# Reshaping a nanobody against a pinworm C-type lectin domain

The target is a C-type lectin domain-containing protein from Enterobius vermicularis, possibly just one domain of it: KQQAANCSYPHISVPEIPACYFEVKETGNYSEVSNRCQEHGMHVASVLSKKENDFLLTFLMGKYGNSFEHFLGLTEQGTWEDGSPVSFINGSSRCNVALTRFGWKCRMYTEHSAICKRIKVD

The starting binder is a 121-residue nanobody: QVQLVESGGGLVQAGGSLRLSCAASGYIDKIYSMGWFRQAPGKEREGVAAMLIGFNALLYADSVKGRFTISRDKGKNTVYLQMDSLKPEDTATYYCAAMEITGPGSTLMHWGQGTQVTVSS

Backbone model:
Amino acid sequence: KQQAANCSYPHISVPEIPACYFEVKETGNYSEVSNRCQEHGMHVASVLSKKENDFLLTFLMGKYGNSFEHFLGLTEQGTWEDGSPVSFINGSSRCNVALTRFGWKCRMYTEHSAICKRIKVD
Amino acid sequence: QVQLVESGGGLVQAGGSLRLSCAASGYIDKIYSMGWFRQAPGKEREGVAAMLIGFNALLYADSVKGRFTISRDKGKNTVYLQMDSLKPEDTATYYCAAMEITGPGSTLMHWGQGTQVTVSS
């Protein structure tokens, strides 16, 4: 069986990015939100390009306006939880980061929502 | 520099329809999203519907999905919100919003003045 990430509602996808996303709205520390993503067959999201970063910002700002902070899947070792190569950085690194309207910010001891991601395979 | 002007609000009975318009003017070339937020008295402003222009996608709040439709006039800088099957819970001030990404880690939300929608029982 293919390990494809087919997106059914309520998961989010756009044609321009080969990934499925899911929002963990309930706040938690990084480990807690990571576990929630994994329960849905996903990882906390890697962000591999400016286009992907712009999509997530546009999505979250469209939903929440200025008031959002959502964990991304960057580990304290500066690697993506899903194993993707680090090809794009938009702020802090080598810490657990949240996506904010001001870029990626270290959020090591606070609780936040998260974006989960599964890469779509054709 | 970006101006957003809403229109189309009013009083309507439950089950009825309204169509909101938002005309954008000024320096609109870098707008990545246009959409609608609403705020009822004593509540926080919440997203209702958005058009993610750069990504050919639409976003709706769960509470309005299937009842509201966002659309855009091709060749014009106007976004519409068709609101059908209105409920008293939809009563709020509705704000047009546009999102601009201005640089690395830099974003700007532009807001309209708001238009009142009141849904009576």

The site is largely helical. It runs from target Lys50 to Tyr64, mixing hydrophobic residues such as Phe55, Leu57, Phe59 and Met61 with Asp54 and Thr58, and is flanked by loops carrying Val14, Glu16 and Arg101. The nanobody meets it with CDR2, CDR3 and some framework.

Every structure and outcome here is computed, and none is measured. Residues are numbered sequentially along each chain, without an antibody numbering scheme. Each mutant is built on, and compared with, the best design so far: the working design.

## F55I and I101N

Binder Phe55, in CDR2, rests against target Val14, Asp54, Phe55 and Thr58, while Ile101, in CDR3, lies against target Asp54. With both replaced, predicted affinity falls sharply and no reliable pose emerges. Losing an aromatic ring and a hydrophobic side chain may remove too much packing, but the effects cannot be separated.

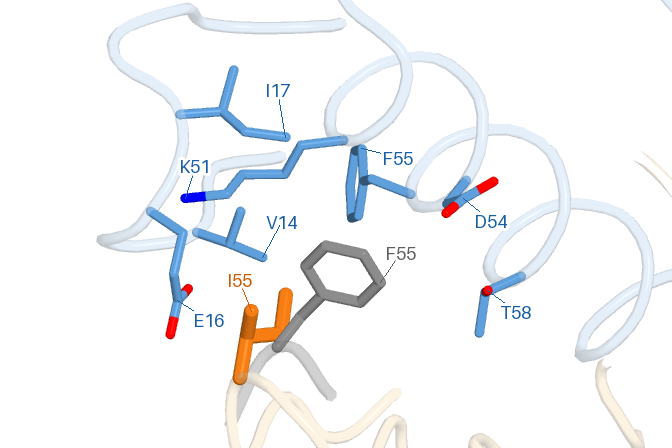
F55I laid onto the earlier pose, with the old side chain gray, the new one orange, and target residues including Val14, Asp54, Phe55 and Thr58 blue. Here and below, any dashes link polar atoms that lie close in one sampled model; some don't hold up in repeat predictions, and the text doesn't count them.

## I101Y

This time Ile101, beside target Asp54, changes alone. The mutant ranks far worse, and the model cannot place it with confidence. A large, rigid ring probably fits poorly against this part of the helix.

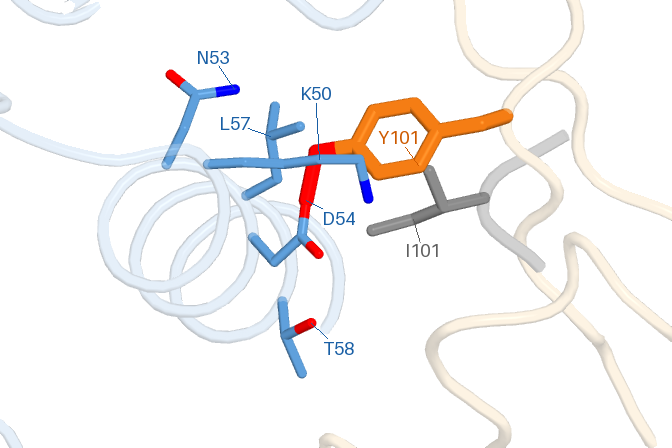
I101Y near target Lys50, Asp54, Leu57 and Thr58.

## F55Y, I101L and M109N

Two conservative substitutions, at the Phe55 patch and the Ile101 contact with target Asp54, accompany a polar replacement for CDR3 Met109, which touches target Met61. The modelled interface deteriorates badly, leaving no trustworthy pose. An added hydroxyl, shifted branching or the loss of a methionine pairing could each contribute.

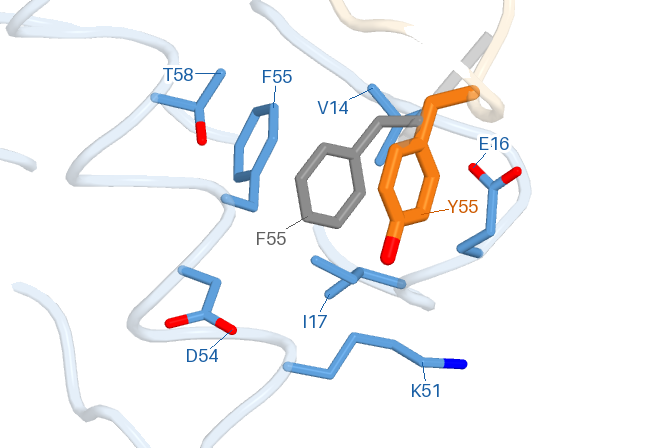
F55Y laid onto the earlier pose, near target Val14, Asp54, Phe55 and Thr58.

## F55V, L59I and T107I

Alongside Phe55, this mutant changes CDR2 Leu59, which contacts target Phe59 and Lys63, and CDR3 Thr107, which touches target Met61 and hydrogen-bonds to the target Arg101 backbone. It scores far below the working design, with no dependable pose. All three replacements are hydrophobic, which suggests that shape matters as well as greasiness.

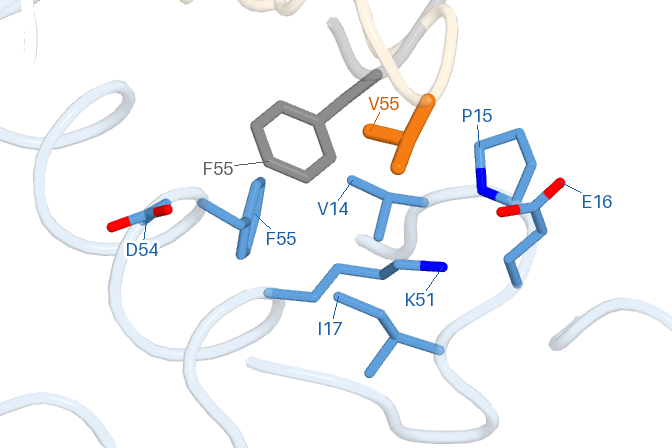
F55V among target Val14, Glu16, Asp54 and Phe55.

## N56G

Asn56, in CDR2, hydrogen-bonds to target Glu16. With glycine there, the nanobody is predicted to bind much more weakly and finds no convincing pose. Removing the side chain forfeits that contact and may also loosen the loop that presents binder Phe55.

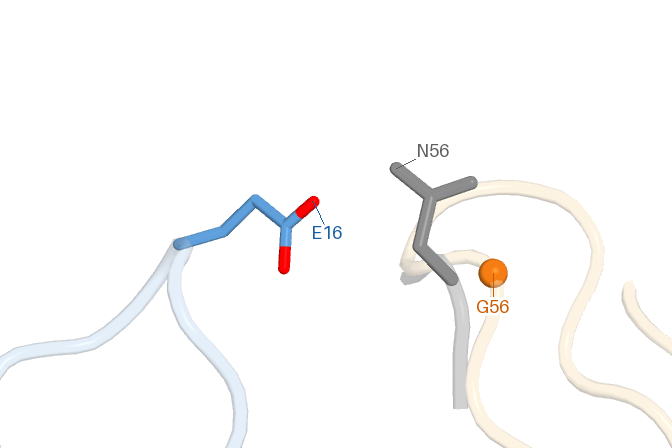
N56G laid onto the earlier pose, beside target Glu16.

## P104W

Pro104, in CDR3, only grazes target Asn90. Predicted affinity rises with tryptophan, and this becomes the working design.

Trp104 also just brushes Asn90, so its own contacts do not explain the gain. Elsewhere, binder Leu52 reaches target Phe55, Thr107 reaches target Leu57, and Met99 trades target Thr58 for Gly62. Replacing proline may let the loop settle differently.

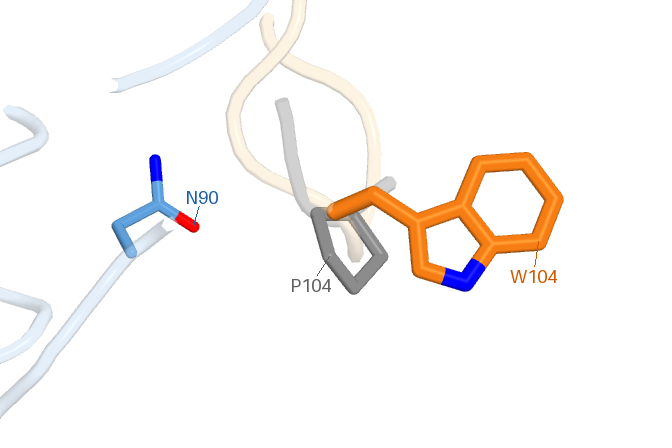
P104W beside target Asn90.

## N56R, G105Y and T107V

Asn56 now only skims target Glu16, and CDR3 Gly105 sits loosely near target Leu57, Asn90, Arg101 and Gly103. Thr107 lies against target Leu57, Met61 and Arg101, with hydrogen bonds to Asn66 and the Arg101 backbone. The triple mutant ranks far worse.

Arg56 forms a salt bridge to Glu16, and Tyr105 presses on target Asn90, Phe102 and Gly103. But Val107 keeps only its packing with Met61 and Arg101, binder Tyr32 loses packing with target Asp54 and Thr58, and Ile101 leaves Leu57. The new contacts seem to come at the expense of the helix.

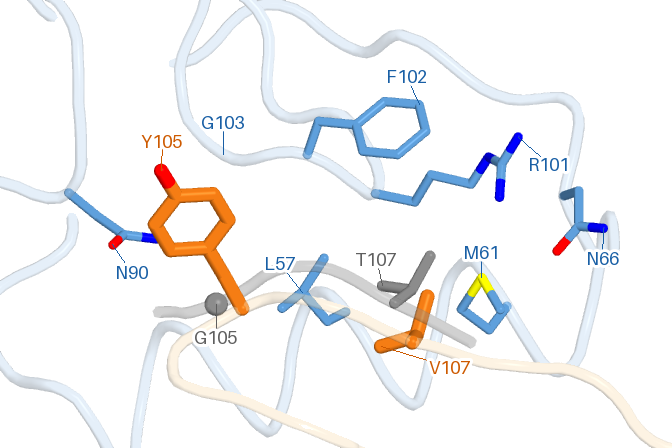
T107V and G105Y with target Leu57, Met61, Asn90, Arg101 and Phe102.

## G54K, N56R and T107V

The same substitutions at Asn56 and Thr107 now come with a change to CDR2 Gly54, which lies at the fringe of target Glu16. This mutant is predicted to bind more tightly, and all three are carried forward.

Arg56 again pairs with Glu16, while Lys54 hardly touches it. Val107 gives up the hydrogen bonds but sits against target Leu57 and Met61, suitable company for a nonpolar side chain. Binder Phe55 gains packing on target Glu16 and Thr58, though some contacts elsewhere lapse. The contrast with the previous mutant suggests Tyr105 was a liability, although Lys54 could also be helping.

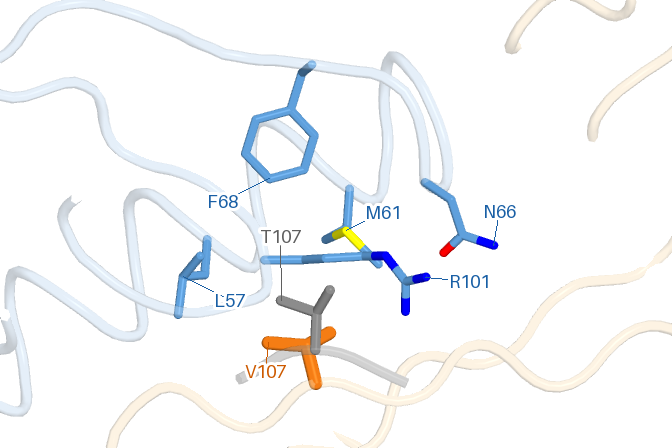
T107V near target Leu57, Met61, Asn66 and Arg101.

## S106R

Ser106, in CDR3, makes glancing contact with target Arg101. Arginine leaves predicted affinity about the same and is not kept. It finds no steady partner, probably pointing into solvent.

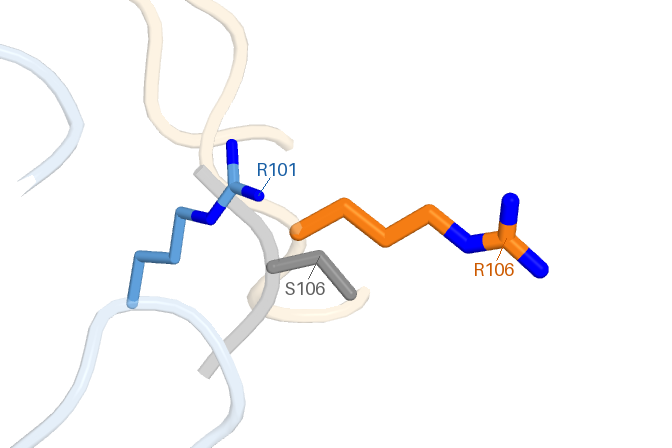
S106R near target Arg101.

## G105D

Gly105 lies at the edge of target Asn90 and Arg101. The aspartate mutant scores level with the working design, which stays unchanged. Asp105 only brushes those residues and Gly103, and a separate salt bridge between binder Asp62 and target Lys25 brings no evident benefit.

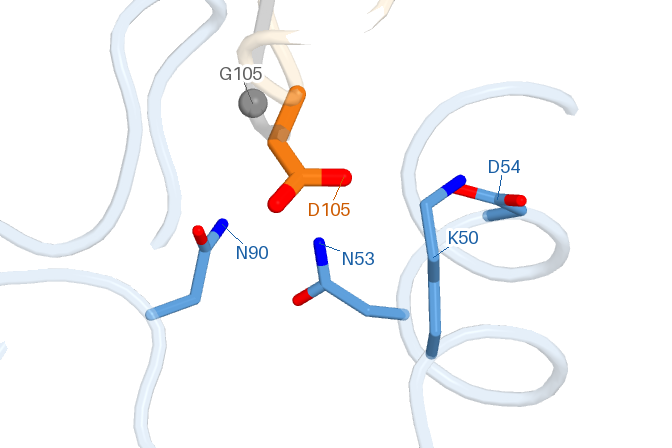
G105D with target Lys50, Asn53, Asp54 and Asn90.

## L52V, M99W and S106E

CDR2 Leu52 rests on target Thr58, CDR3 Met99 spans target Leu57, Thr58 and Met61, and Ser106 grazes target Arg101. Changing all three makes the modelled interface deteriorate severely.

Val52 keeps its contact, Trp99 hydrogen-bonds to Thr58 and packs from there to Gly62, and Glu106 meets target Phe102. However, binder Phe55 slips off target Asp54 and Thr58, and framework Phe37 loses target Tyr64. A bulky ring at the center may shift the whole binder, though it is not tested alone.

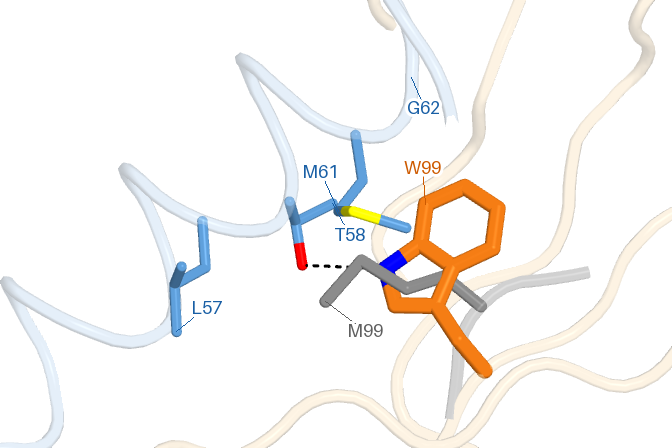
M99W against target Leu57, Thr58, Met61 and Gly62.

## I31F and S106T

Ile31, in CDR1, has no lasting target contact, and Ser106 is still marginal to target Arg101. The pair scores above the working design and replaces it.

Neither new side chain adds a contact. Instead, binder Leu59 reaches target Gly62, framework Trp111 reaches target Gly65, and Val107 gains a backbone hydrogen bond to Arg101, while Met99 loses target Leu57. The benefit is probably indirect and cannot be assigned to either substitution.

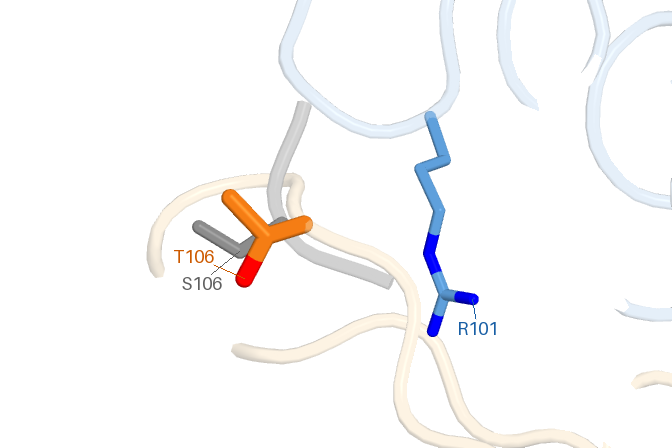
S106T beside target Arg101.

## L52Y, F55Y and R56W

These CDR2 positions supply Leu52's contact with target Thr58, the Phe55 patch, and Arg56's salt bridge to target Glu16. Predicted affinity falls steeply, and no credible pose remains. Three large aromatics may crowd the loop while also removing its charge pairing.

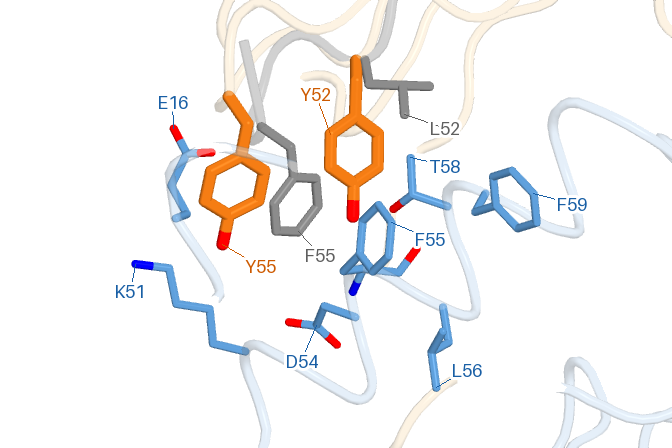
F55Y and L52Y laid onto the earlier pose, near target Asp54, Phe55, Thr58 and Phe59.

## Y32D and L59P

Tyr32, in CDR1, both hydrogen-bonds to and leans on target Asp54, while Leu59 covers target Phe59 and Gly62. The mutant ranks worse.

Asp32 puts a negative charge next to Asp54, a plausible penalty. Pro59 keeps leucine's contacts and adds target Lys63, but may strain the backbone. Binder Phe55 also shifts away from target Thr58 toward Ile17 and Lys51.

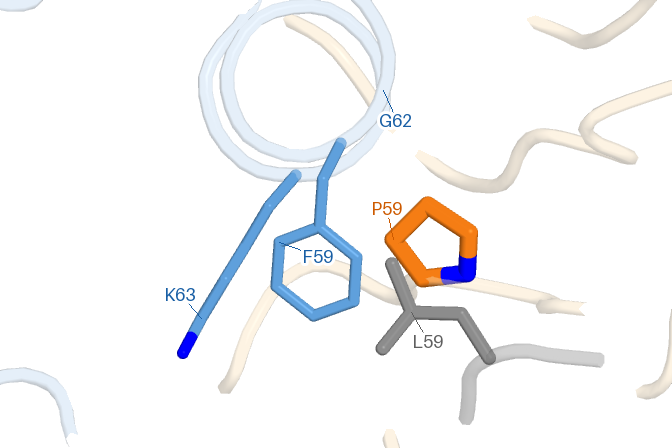
L59P with target Phe59, Gly62 and Lys63.

## F55N and T106V

Binder Phe55 still covers target Val14, Asp54, Phe55 and Thr58, whereas Thr106 scarcely meets target Arg101. This mutant is predicted to bind far more weakly and has no reliable pose. Position 106 has tolerated other residues, so the likelier cause is swapping the ring at 55 for a small polar amide.

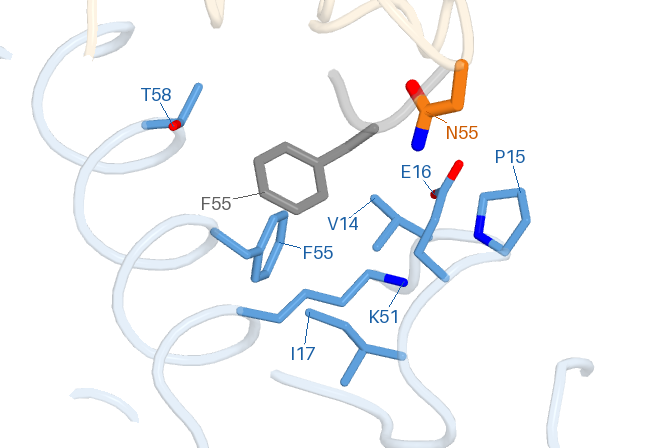
F55N near target Val14, Glu16, Phe55 and Thr58.

## Y32A and R56F

Tyr32 hydrogen-bonds to target Asp54, and Arg56 pairs with target Glu16. Replacing both scores below the working design. Ala32 merely grazes target Thr58, and Phe56 lies against Glu16 with no charge to offer. Both acids lose a polar partner, which probably accounts for the decline.

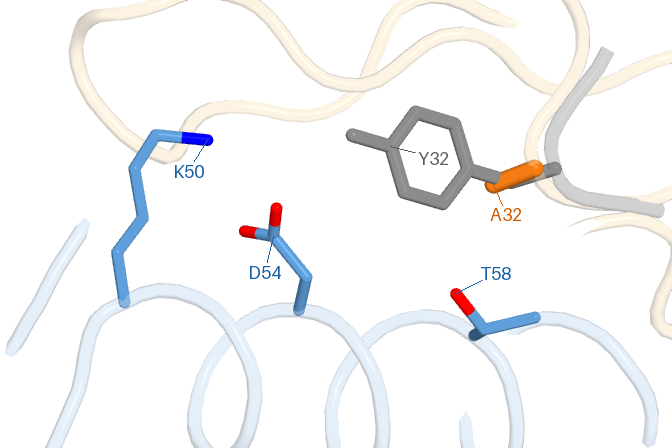
Y32A near target Lys50, Asp54 and Thr58.

## I101K

Ile101 rests on target Asp54 and Leu57. With lysine, predicted affinity falls.

Lys101 does form a salt bridge to Asp54, but it also approaches the like charge of target Lys50 and leaves Leu57. Binder Tyr32 loses its hydrogen bond to Asp54, and Val107 loses Leu57 too. The new ion pair seems not to repay the disruption.

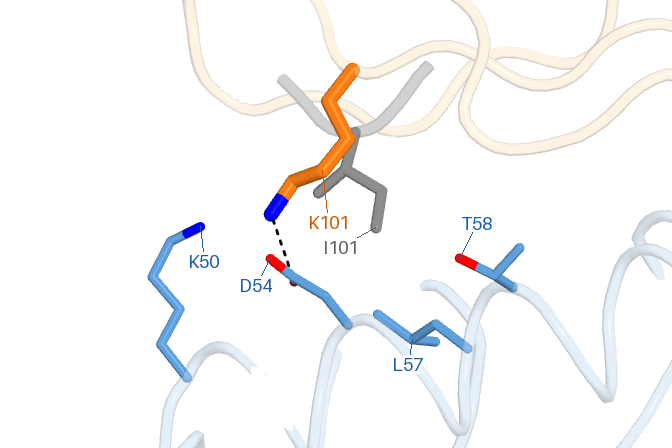
I101K among target Lys50, Asp54, Leu57 and Thr58.

## A57M

Ala57, in CDR2, lightly touches target Val14. The methionine mutant ranks about the same and is not kept. Met57 reaches target Phe55, but binder Phe55 loses Val14 and Val107 loses its hydrogen bond to target Arg101, so gains and losses may cancel.

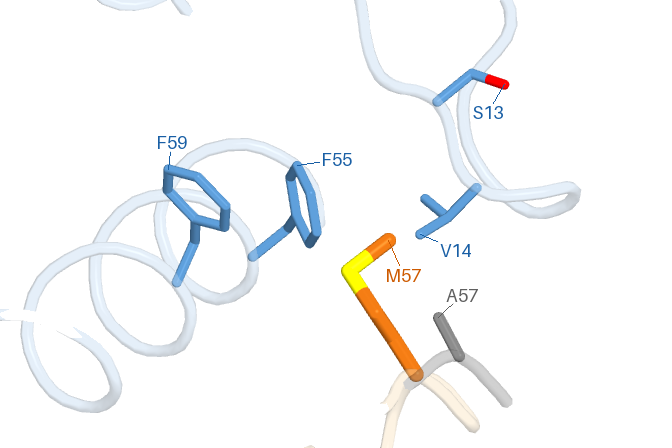
A57M near target Ser13, Val14, Phe55 and Phe59.

## The final design

The best design carries I31F, G54K, N56R, P104W, S106T and T107V. It ranks far better than the start, with a confidently predicted interface.

Its sequence is: QVQLVESGGGLVQAGGSLRLSCAASGYIDKFYSMGWFRQAPGKEREGVAAMLIKFRALLYADSVKGRFTISRDKGKNTVYLQMDSLKPEDTATYYCAAMEITGWGTVLMHWGQGTQVTVSS

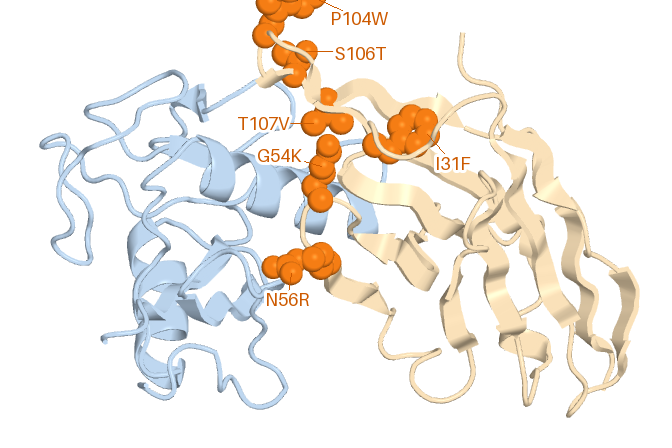
The final complex, with the target pale blue, the binder pale orange and side chains that differ from the start as orange spheres.

## What this target wants

The predictions favor close, mostly hydrophobic coverage of the helix. Binder Phe55 spans target Val14, Asp54, Phe55 and Thr58, and every mutant replacing it loses its pose, though always alongside other substitutions. Leu52, Leu59, Met99, Ile101, Val107 and Met109 supply aliphatic and sulfur-containing side chains along target Asp54 to Gly62. Framework Phe37 and Trp111 cover the region around target Gly65, and the Gly47 backbone hydrogen-bonds to that of target Lys63.

The target's acids appear to want polar partners: tyrosine at binder position 32 for Asp54, and arginine at 56 for Glu16. Improvements also come from peripheral substitutions, namely P104W and the I31F and S106T pair, probably by adjusting how the loops sit.

The predictions argue against tyrosine or lysine at binder position 101 and glycine at 56. Less certainly, they disfavor an acid at 32 and bulky rings at 99 or 105. A new contact is worth little here if it displaces the packing already along the helix.